Student: What is the target?

Tutor: It is ParE, the toxin of a parDE type II toxin-antitoxin system from Rubritalea. The site is mostly helical, with some strand residues alongside.

Student: The binder is a nanobody, and both chains are numbered sequentially.

Target: MADYKLSLLAEEDLISIYAYTYETWGIEQLDTYKGYLTKALEEITADPFGIGSKSRDDLAEGCRTYRVQHHYYVYRVKNSTVETARVLHEYMDFHLQTKESYFPI

Starting nanobody: QVQLQESGGGLVQAGGSLRLSCAASGSISSFFGVGWYRQAPGKQRELVAVILREIILYADSVKGRFTISRDNAKNTVYLQMDSLRPEDTAVYYCNAAKGVLSTNEYWGQGTQVTVSS

Structure prediction before any mutation:
């Protein structure tokens, strides 16, 4: 199984999703949605180029996206590690929200 | 490997208080999240309170009555439970997650809390 890293921005994205979910639907939905996000990252790390993963070299070289509910993981694979730059809501402008410098070091 | 051990459970009358402690066998100060879950007989385990980096969240049923905190110097997480009710009766589990997701998390063995009317 490949390893993973989350950028500081991706962590902040997840924190914002958690806060919004908690404030809007409560702690049970927060727990459920955290499970969806976790399972999706596990699927990505098990098969980073598998079904459900889309090439997005237009965002950054080697960039891929993977949908989970109403959000997308924005990531790439480097040195057998899934590097996640952002976790973006489906309505966001991915080009505006994704830069090469956002990937974790 | 981090091991978590809960303590402080027991039998208490409704309206009473208990303070649960969760001792970690190693440093958890850099962990993203620490929290408490509970499971009543025949029910699914539910999240009670959690510290996610700087954010503290509570289940609606415990807001204003329970307070989660941690002491990084002692590698210990606390749950102060005040104004206890019979419906708070459950096994309480400590949880610690290295990252913002649940992919690297540790669980304690649980401590029984019983609130009598």
């Amino acid at each position: 199984m490949a390893d993973y890293k989350l950028s500081l921005l991706a962590e902040e994205d997840l924190i914002s999703i958690y806060a919004y979910t908690y404030e809007t639907w409560g702690i049970e939905q927060l727990d459920t949605y955290k499970g969806y996000l976790t399972k999706a990252l596990e699927e990505i790390t098990a098969d980073p180029f598998g079904i459900g993963s889309k090439s997005r070299d237009d965002l950054a070289e080697g960039c891929r996206t993977y949908r989970v509910q109403h959000h997308y993981y924005v990531y790439r694979v480097k040195n057998s590690t899934v590097e996640t730059a952002r976790v973006l809501h489906e309505y966001m402008d991915f080009h505006l929200q994704t830069k090469e410098s956002y990937f974790p070091i | 490997q981090v091991q978590l051990q809960e303590s402080g459970g027991g039998l208490v009358q409704a309206g009473g208080s208990l303070r649960l402690s969760c001792a970690a066998s190693g440093s958890i100060s850099s962990f993203f999240g620490v929290g408490w879950y509970r499971q009543a007989p025949g029910k699914q385990r539910e999240l009670v309170a959690v510290i996610l980096r700087e954010i503290i969240l509570y289940a609606d049923s415990v807001k204003g009555r329970f307070t989660i905190s941690r002491d990084n110097a002692k590698n210990t997480v606390y749950l102060q439970m005040d104004s206890l009710r019979p419906e708070d009766t459950a096994v309480y589990y400590c949880n610690a997650a290295k990252g913002v997701l649940s992919t690297n998390e540790y669980w304690g063995q649980g401590t029984q809390v019983t609130v009598s009317s």

How do we judge a substitution?

Tutor: We compare each variant with the parent, the best design so far. All structures and binding effects here are computed, not measured.

Student: What about lysines in place of Leu57 in CDR2 and Leu101 in CDR3?

Tutor: Leu57 rests on target Tyr22, and Leu101 on target Leu14, Leu37, Thr38 and Leu41. Predicted affinity falls sharply, and no reliable pose emerges. Charges probably suit these nonpolar contacts poorly, though the two effects cannot be separated.

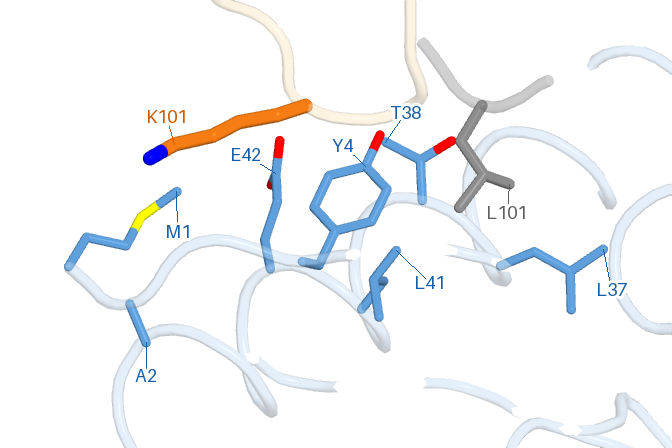
Lysine in place of Leu101, overlaid on the parent's pose near target Leu37, Thr38 and Leu41, with the old side chain gray, the new orange and target residues blue. These views use one predicted model apiece and draw its polar contacts as dashes; the description keeps to bonds found in a majority of the models.

Student: And valine in place of Leu52, a CDR2 residue touching target Tyr18?

Tutor: That is predicted to weaken binding. Valine meets target Ile15 instead, perhaps being too short to reach the ring.

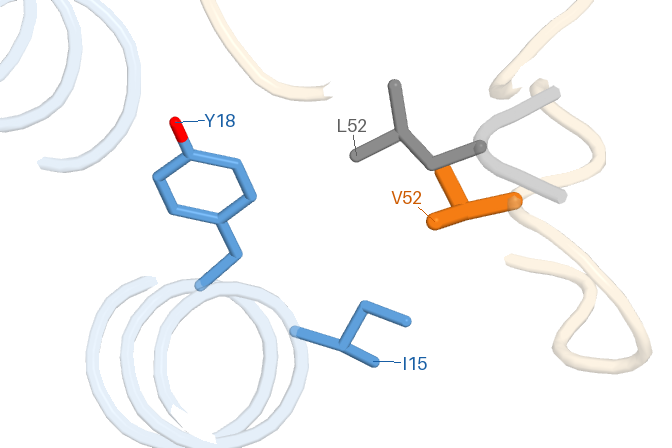
Valine in place of Leu52, with target Ile15 and Tyr18.

Student: Phenylalanine in place of Leu101, against that leucine-rich target patch?

Tutor: It is expected to hurt. The pose is uncertain, so I can only suspect that the patch needs leucine's shape as well as its hydrophobicity.

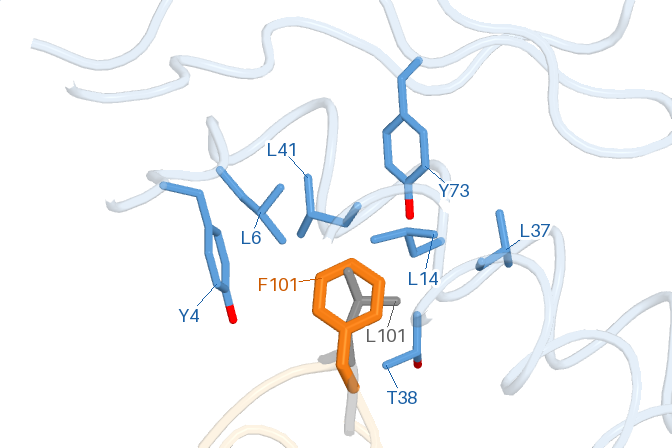
Phenylalanine in place of Leu101, near target Leu14, Leu37 and Leu41.

Student: Glycine in place of Arg53 in CDR2, with arginine in place of Lys98 in CDR3?

Tutor: Arg53 forms a salt bridge with target Glu11 and touches Ile15; Lys98 has no lasting contact. The pair is predicted to strengthen binding and becomes the parent. Neither new residue holds the target, but framework Tyr37 and Leu47 now pack against target Asp31, and binder Ser102 hydrogen-bonds to target Lys34. The nanobody may settle better, through either substitution or both.

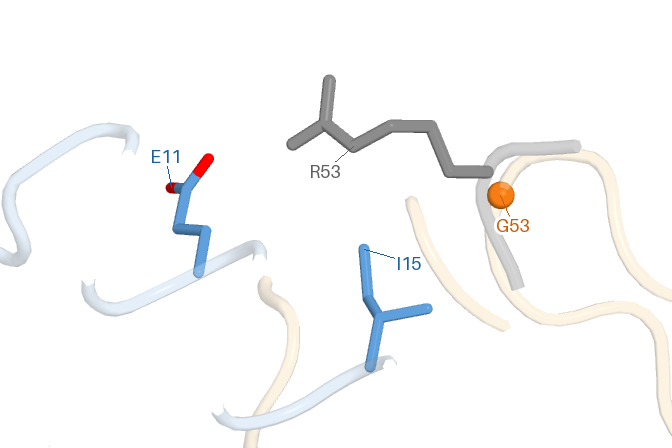
Glycine in place of Arg53, with target Glu11 and Ile15.

Student: Serine in place of Gly33 in CDR1, and arginine in place of Ile55 in CDR2?

Tutor: Gly33 makes no stable contact, and Ile55 only grazes target Ile15. Predicted affinity rises, so both carry forward. Ser33 stays off the target, Arg55 just brushes target Ala19, and binder Tyr58 loses its backbone hydrogen bond to target Tyr22. These contacts do not explain the gain.

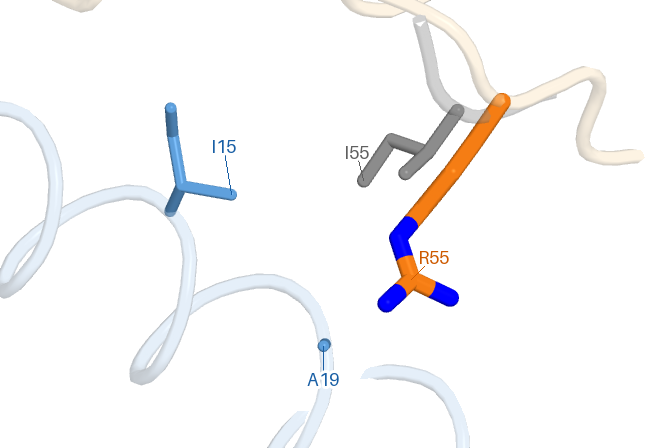
Arginine in place of Ile55, with target Ile15 and Ala19.

Student: In CDR3, leucine in place of Ser102 and arginine in place of Thr103?

Tutor: Ser102 hydrogen-bonds to target Lys34 and Thr38, while Thr103 bonds to target Tyr4 and lies against Glu42. The pair is predicted to impair binding. Leu102 merely packs against Lys34, and Arg103 trades the Tyr4 bond for one to the backbone of target Ala2. Losing the small hydroxyl side chains may be the cost.

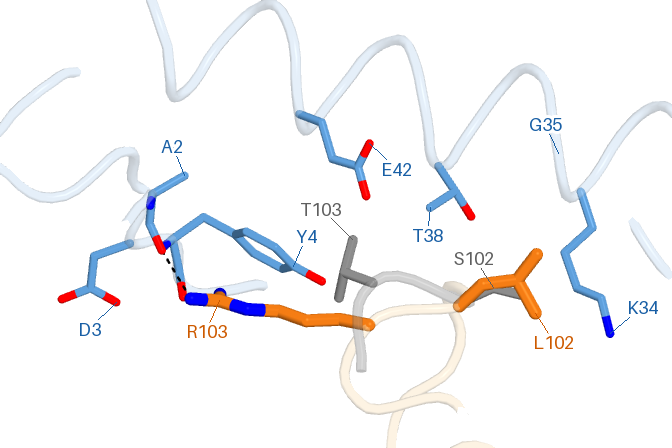
Leucine and arginine in place of Ser102 and Thr103, near target Ala2, Tyr4, Lys34 and Thr38.

Student: Tyrosine in place of Leu57, which sits on target Tyr22?

Tutor: This is predicted to improve binding and gives a new parent. Tyr57 reaches both Tyr22 and Leu30 on the target, and binder Tyr58 regains its backbone bond, although binder Leu52 leaves target Tyr18. The broader ring probably covers more nonpolar surface.

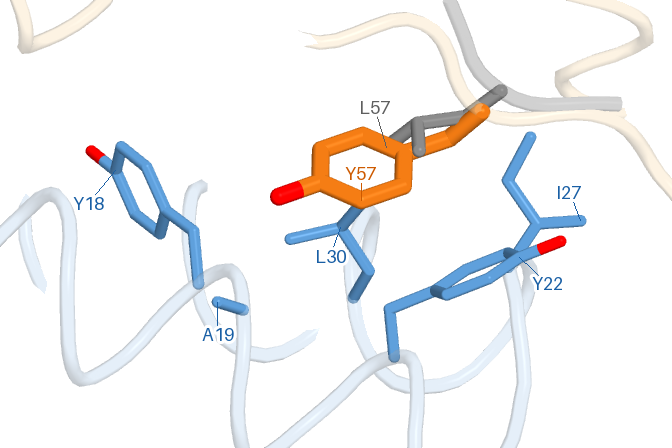
Tyrosine in place of Leu57, with target Tyr22 and Leu30.

Student: Tryptophan in place of Arg55, with histidine in place of Thr103?

Tutor: Arg55 skims target Ile15 and Ala19; Thr103 holds target Tyr4 and Glu42. Predicted affinity drops steeply. Trp55 hardly engages, and His103 keeps those contacts and adds target Thr38, but binder Ser102 loses its bond to target Lys34. A bulkier neighbour might disturb the serine, though either substitution could be responsible.

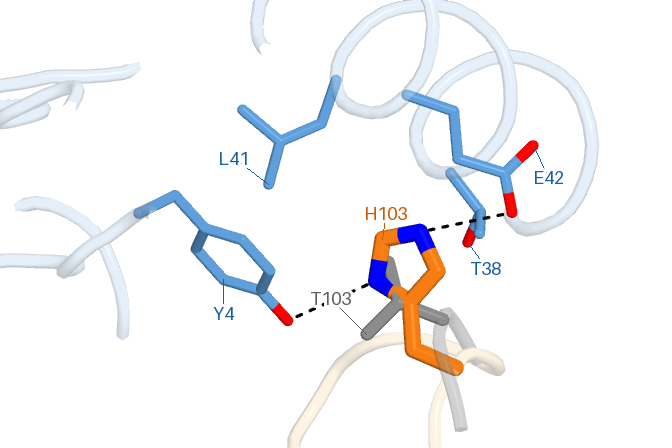
Histidine in place of Thr103, with target Tyr4, Thr38 and Glu42.

Student: Phenylalanine in place of Leu52, and isoleucine in place of Val100 in CDR3?

Tutor: Leu52 now touches target Leu30. Val100 lies against target Glu11, Leu14 and Tyr18, with a backbone hydrogen bond to Tyr18. The pair is expected to hurt badly. Phe52 shifts to Tyr18, Ile100 lacks the backbone bond, and binder Leu101 loses target Thr38. Together the larger residues may crowd Tyr18.

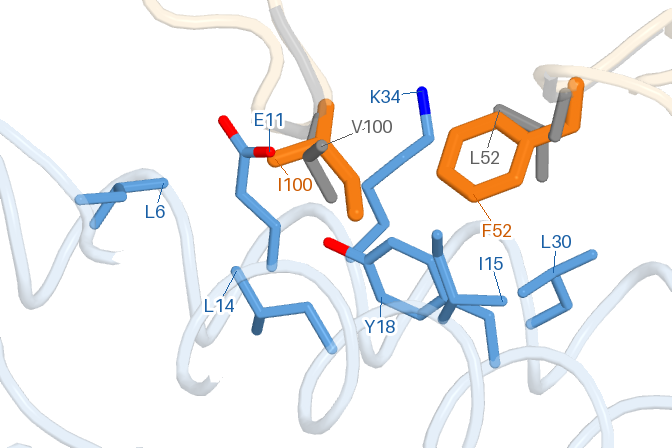
Phenylalanine and isoleucine in place of Leu52 and Val100, near target Leu14, Tyr18 and Leu30.

Student: Histidine in place of Leu101, and threonine in place of Ser102?

Tutor: Leu101 occupies the target's leucine patch, and Ser102 links target Lys34 and Thr38. This is predicted to weaken binding greatly. His101 moves toward target Tyr4 and Leu6, keeping only Leu41 from the patch, while Thr102 bonds to Thr38 but not Lys34. The new hydrogen bonds apparently cannot repay those losses.

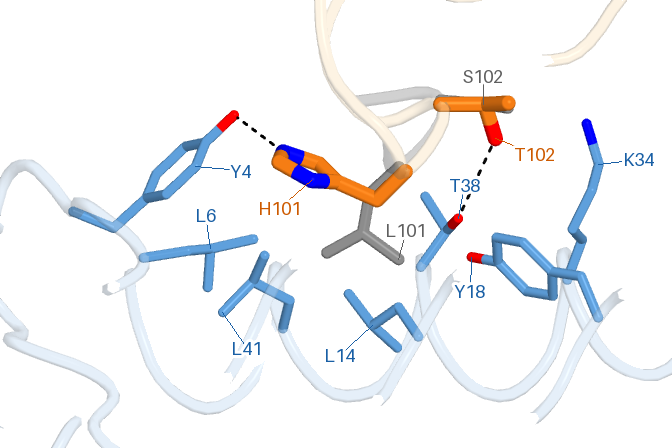
Histidine and threonine in place of Leu101 and Ser102, near target Tyr4, Leu6, Thr38 and Leu41.

Student: Phenylalanine in place of Tyr57, with isoleucine in place of Val100?

Tutor: Tyr57 covers target Tyr22 and Leu30; Val100 meets target Glu11, Leu14 and Tyr18. Predicted affinity falls. Phe57 keeps both partners and adds target Ala19, while Ile100 swaps Glu11 for Ile15 and retains the backbone bond. The contacts offer no clear cause, though both variants containing Ile100 trail their parent.

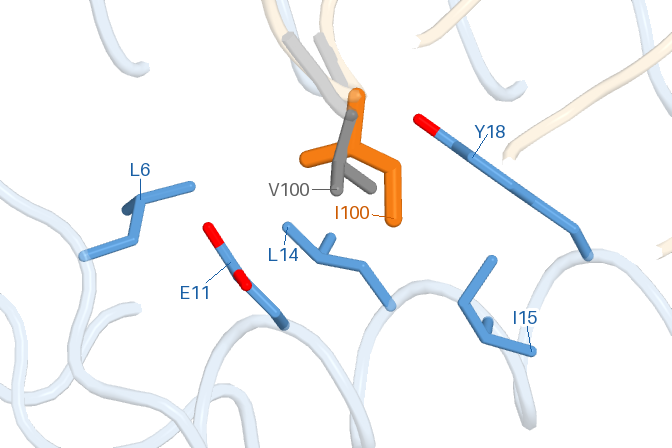
Isoleucine in place of Val100, with target Glu11, Leu14, Ile15 and Tyr18.

Student: Glutamate in place of Tyr57, on those same target residues, Tyr22 and Leu30?

Tutor: That is predicted to impair binding severely. Glu57 loses Leu30, and the bond from binder Ser102 to target Lys34 disappears, while binder Arg55 gains a salt bridge to target Glu23. A carboxylate is probably a poor substitute for a ring on this nonpolar surface.

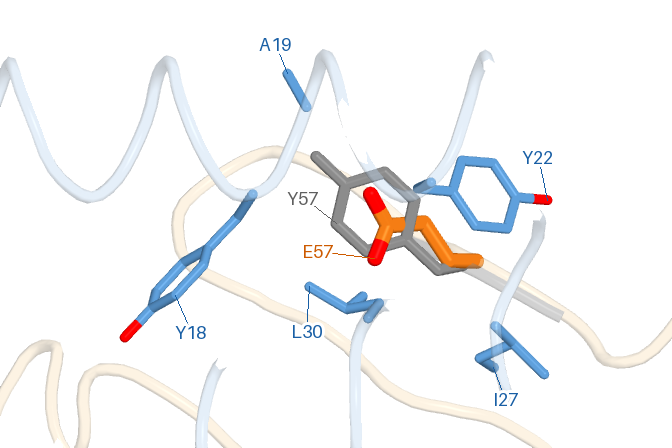
Glutamate in place of Tyr57, with target Tyr22 and Leu30.

Student: Tyrosine in place of Val100, and lysine in place of Leu101?

Tutor: The originals span the target from Tyr18 across Leu14 to Leu41. The pair is expected to hurt. Tyr100 leaves Tyr18 and bonds to target Tyr4 and Glu11, and Lys101 reaches target Glu42 and Thr45. Binder Ser102 and Thr103 lose their original hydrogen bonds, suggesting the loop slides out of position.

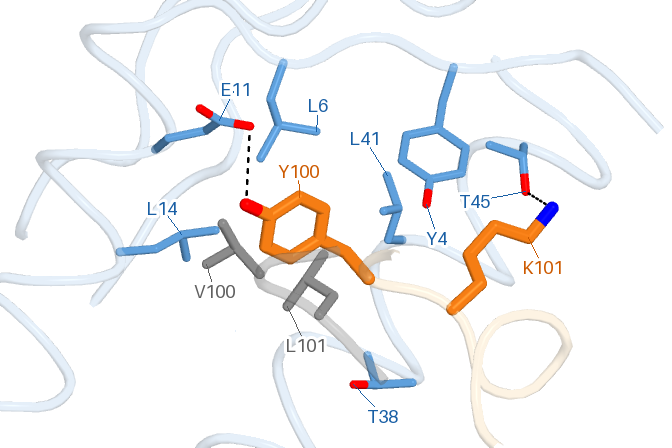
Tyrosine and lysine in place of Val100 and Leu101, with the parent overlaid on the new pose near target Tyr4, Glu11 and Thr45.

Student: Isoleucine in place of Ser102, which bonds to target Lys34 and Thr38?

Tutor: Predicted affinity declines. The backbone bond to Thr38 survives, but isoleucine has no hydroxyl for Lys34, a likely cost. Binder Glu46 also comes near the like-charged target Glu28.

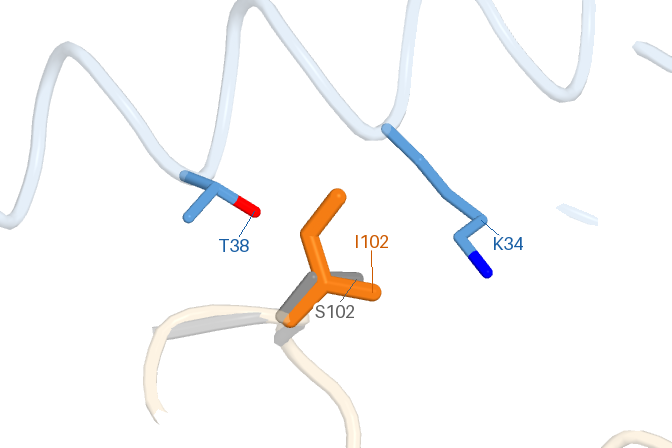
Isoleucine in place of Ser102, with target Lys34 and Thr38.

Student: Valine in place of Ala59 in CDR2, and glutamine in place of Leu101?

Tutor: Ala59 lightly touches target Ile27, and Leu101 sits in the leucine patch. This is predicted to weaken binding. The nanobody docks differently, with Val59 on target Tyr22 and Gln101 just grazing target Glu42. It may have lost its hydrophobic anchor.

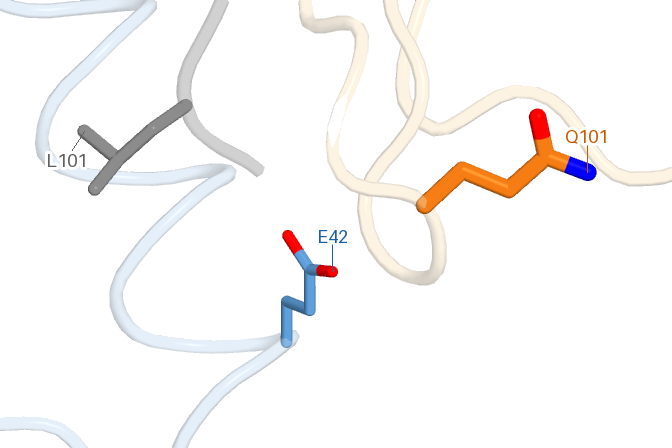
Glutamine in place of Leu101, with the parent overlaid on the new pose near target Glu42.

Student: Tyrosine in place of Leu52, which touches target Leu30?

Tutor: It is predicted to impair binding. Tyr52 keeps Leu30, adds target Tyr18 and hydrogen-bonds to target Lys34, so more contact is not always favored. Binder Glu46 again approaches target Glu28, and repulsion might contribute.

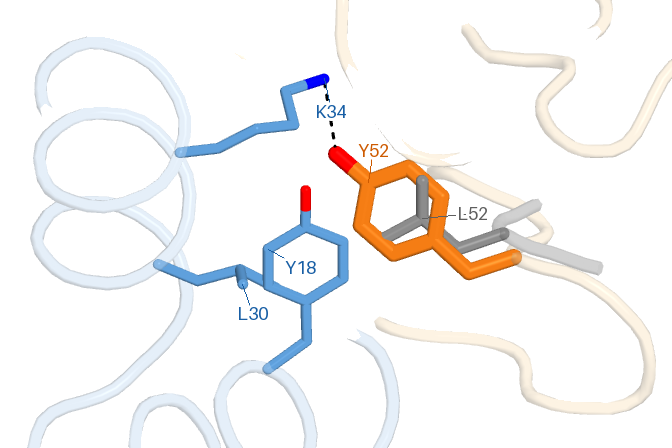
Tyrosine in place of Leu52, with target Tyr18, Leu30 and Lys34.

Student: Asparagines in place of both Val100 and Leu101, which share target Leu14?

Tutor: Predicted affinity falls a long way. Asn100 bonds to target Tyr4, Tyr18 and Thr38, and Asn101 touches Tyr4 and Leu41, but neither covers Leu14. Binder Ser102 and Thr103 lose their hydrogen bonds too. Polar amides seem ill suited to this hydrophobic surface.

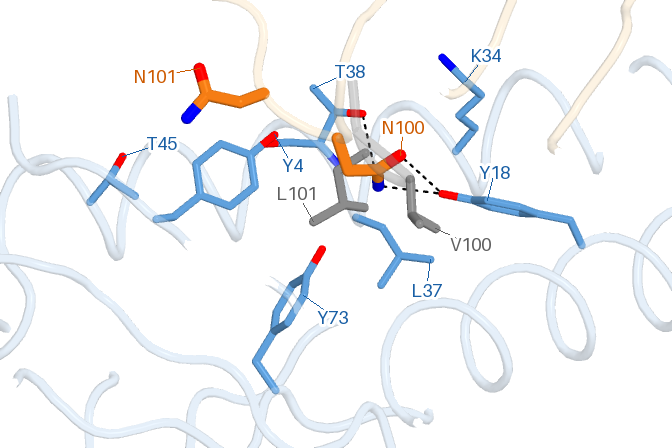
Asparagines in place of Val100 and Leu101, with the parent overlaid on the new pose near target Tyr4, Tyr18 and Thr38.

Student: Threonine in place of Glu54, a CDR2 residue with no persistent target contact?

Tutor: Predicted binding is essentially unchanged, and the parent stays. Thr54 does not engage the target either, which probably explains it.

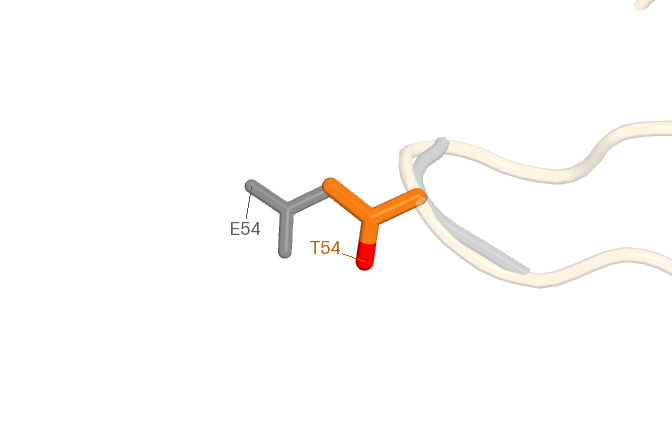
Threonine in place of Glu54, with no target residue near enough to draw.

Student: Which design is best overall?

Tutor: The one carrying Ser33, Gly53, Arg55, Tyr57 and Arg98. It is predicted to bind far more strongly than the starting nanobody, with a confidently modelled interface.

Final nanobody: QVQLQESGGGLVQAGGSLRLSCAASGSISSFFSVGWYRQAPGKQRELVAVILGERIYYADSVKGRFTISRDNAKNTVYLQMDSLRPEDTAVYYCNAARGVLSTNEYWGQGTQVTVSS

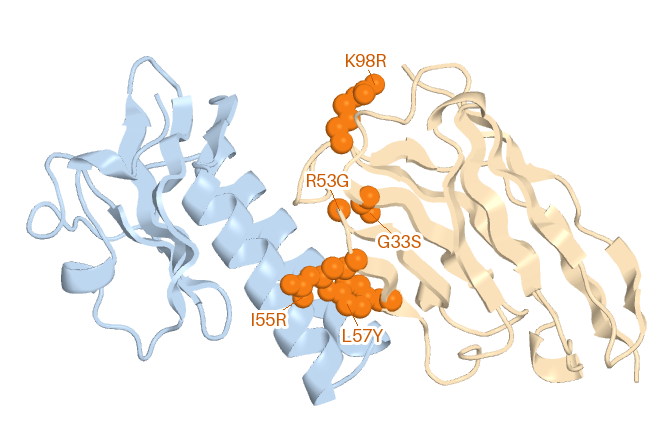
The final complex, with the target pale blue, the binder pale orange and side chains differing from the start as orange spheres.

Student: So what does this target want from a binder?

Tutor: The predictions favor compact hydrophobic residues in CDR3: Val100 against target Leu14 and Tyr18, and Leu101 against target Leu14, Leu37, Thr38 and Leu41. Beside them, they favor small hydroxyl side chains, with Ser102 bonding to target Lys34 and Thr103 to target Tyr4.

In CDR2 they favor leucine at 52, over smaller or aromatic residues, and a tyrosine at 57 spanning target Tyr22 and Leu30, the only gain traced to a single substitution. Binder Phe32 on target Ile15, Tyr37 and Leu47 around target Asp31, and Tyr58 and Lys63 at target Tyr22 complete the modelled interface, though none is varied here.

The salt bridge to target Glu11 appears dispensable. The predictions argue against charge at binder position 57, polar or bulkier residues at 100 and 101, and larger side chains at 102 and 103, though much of that evidence comes from paired substitutions.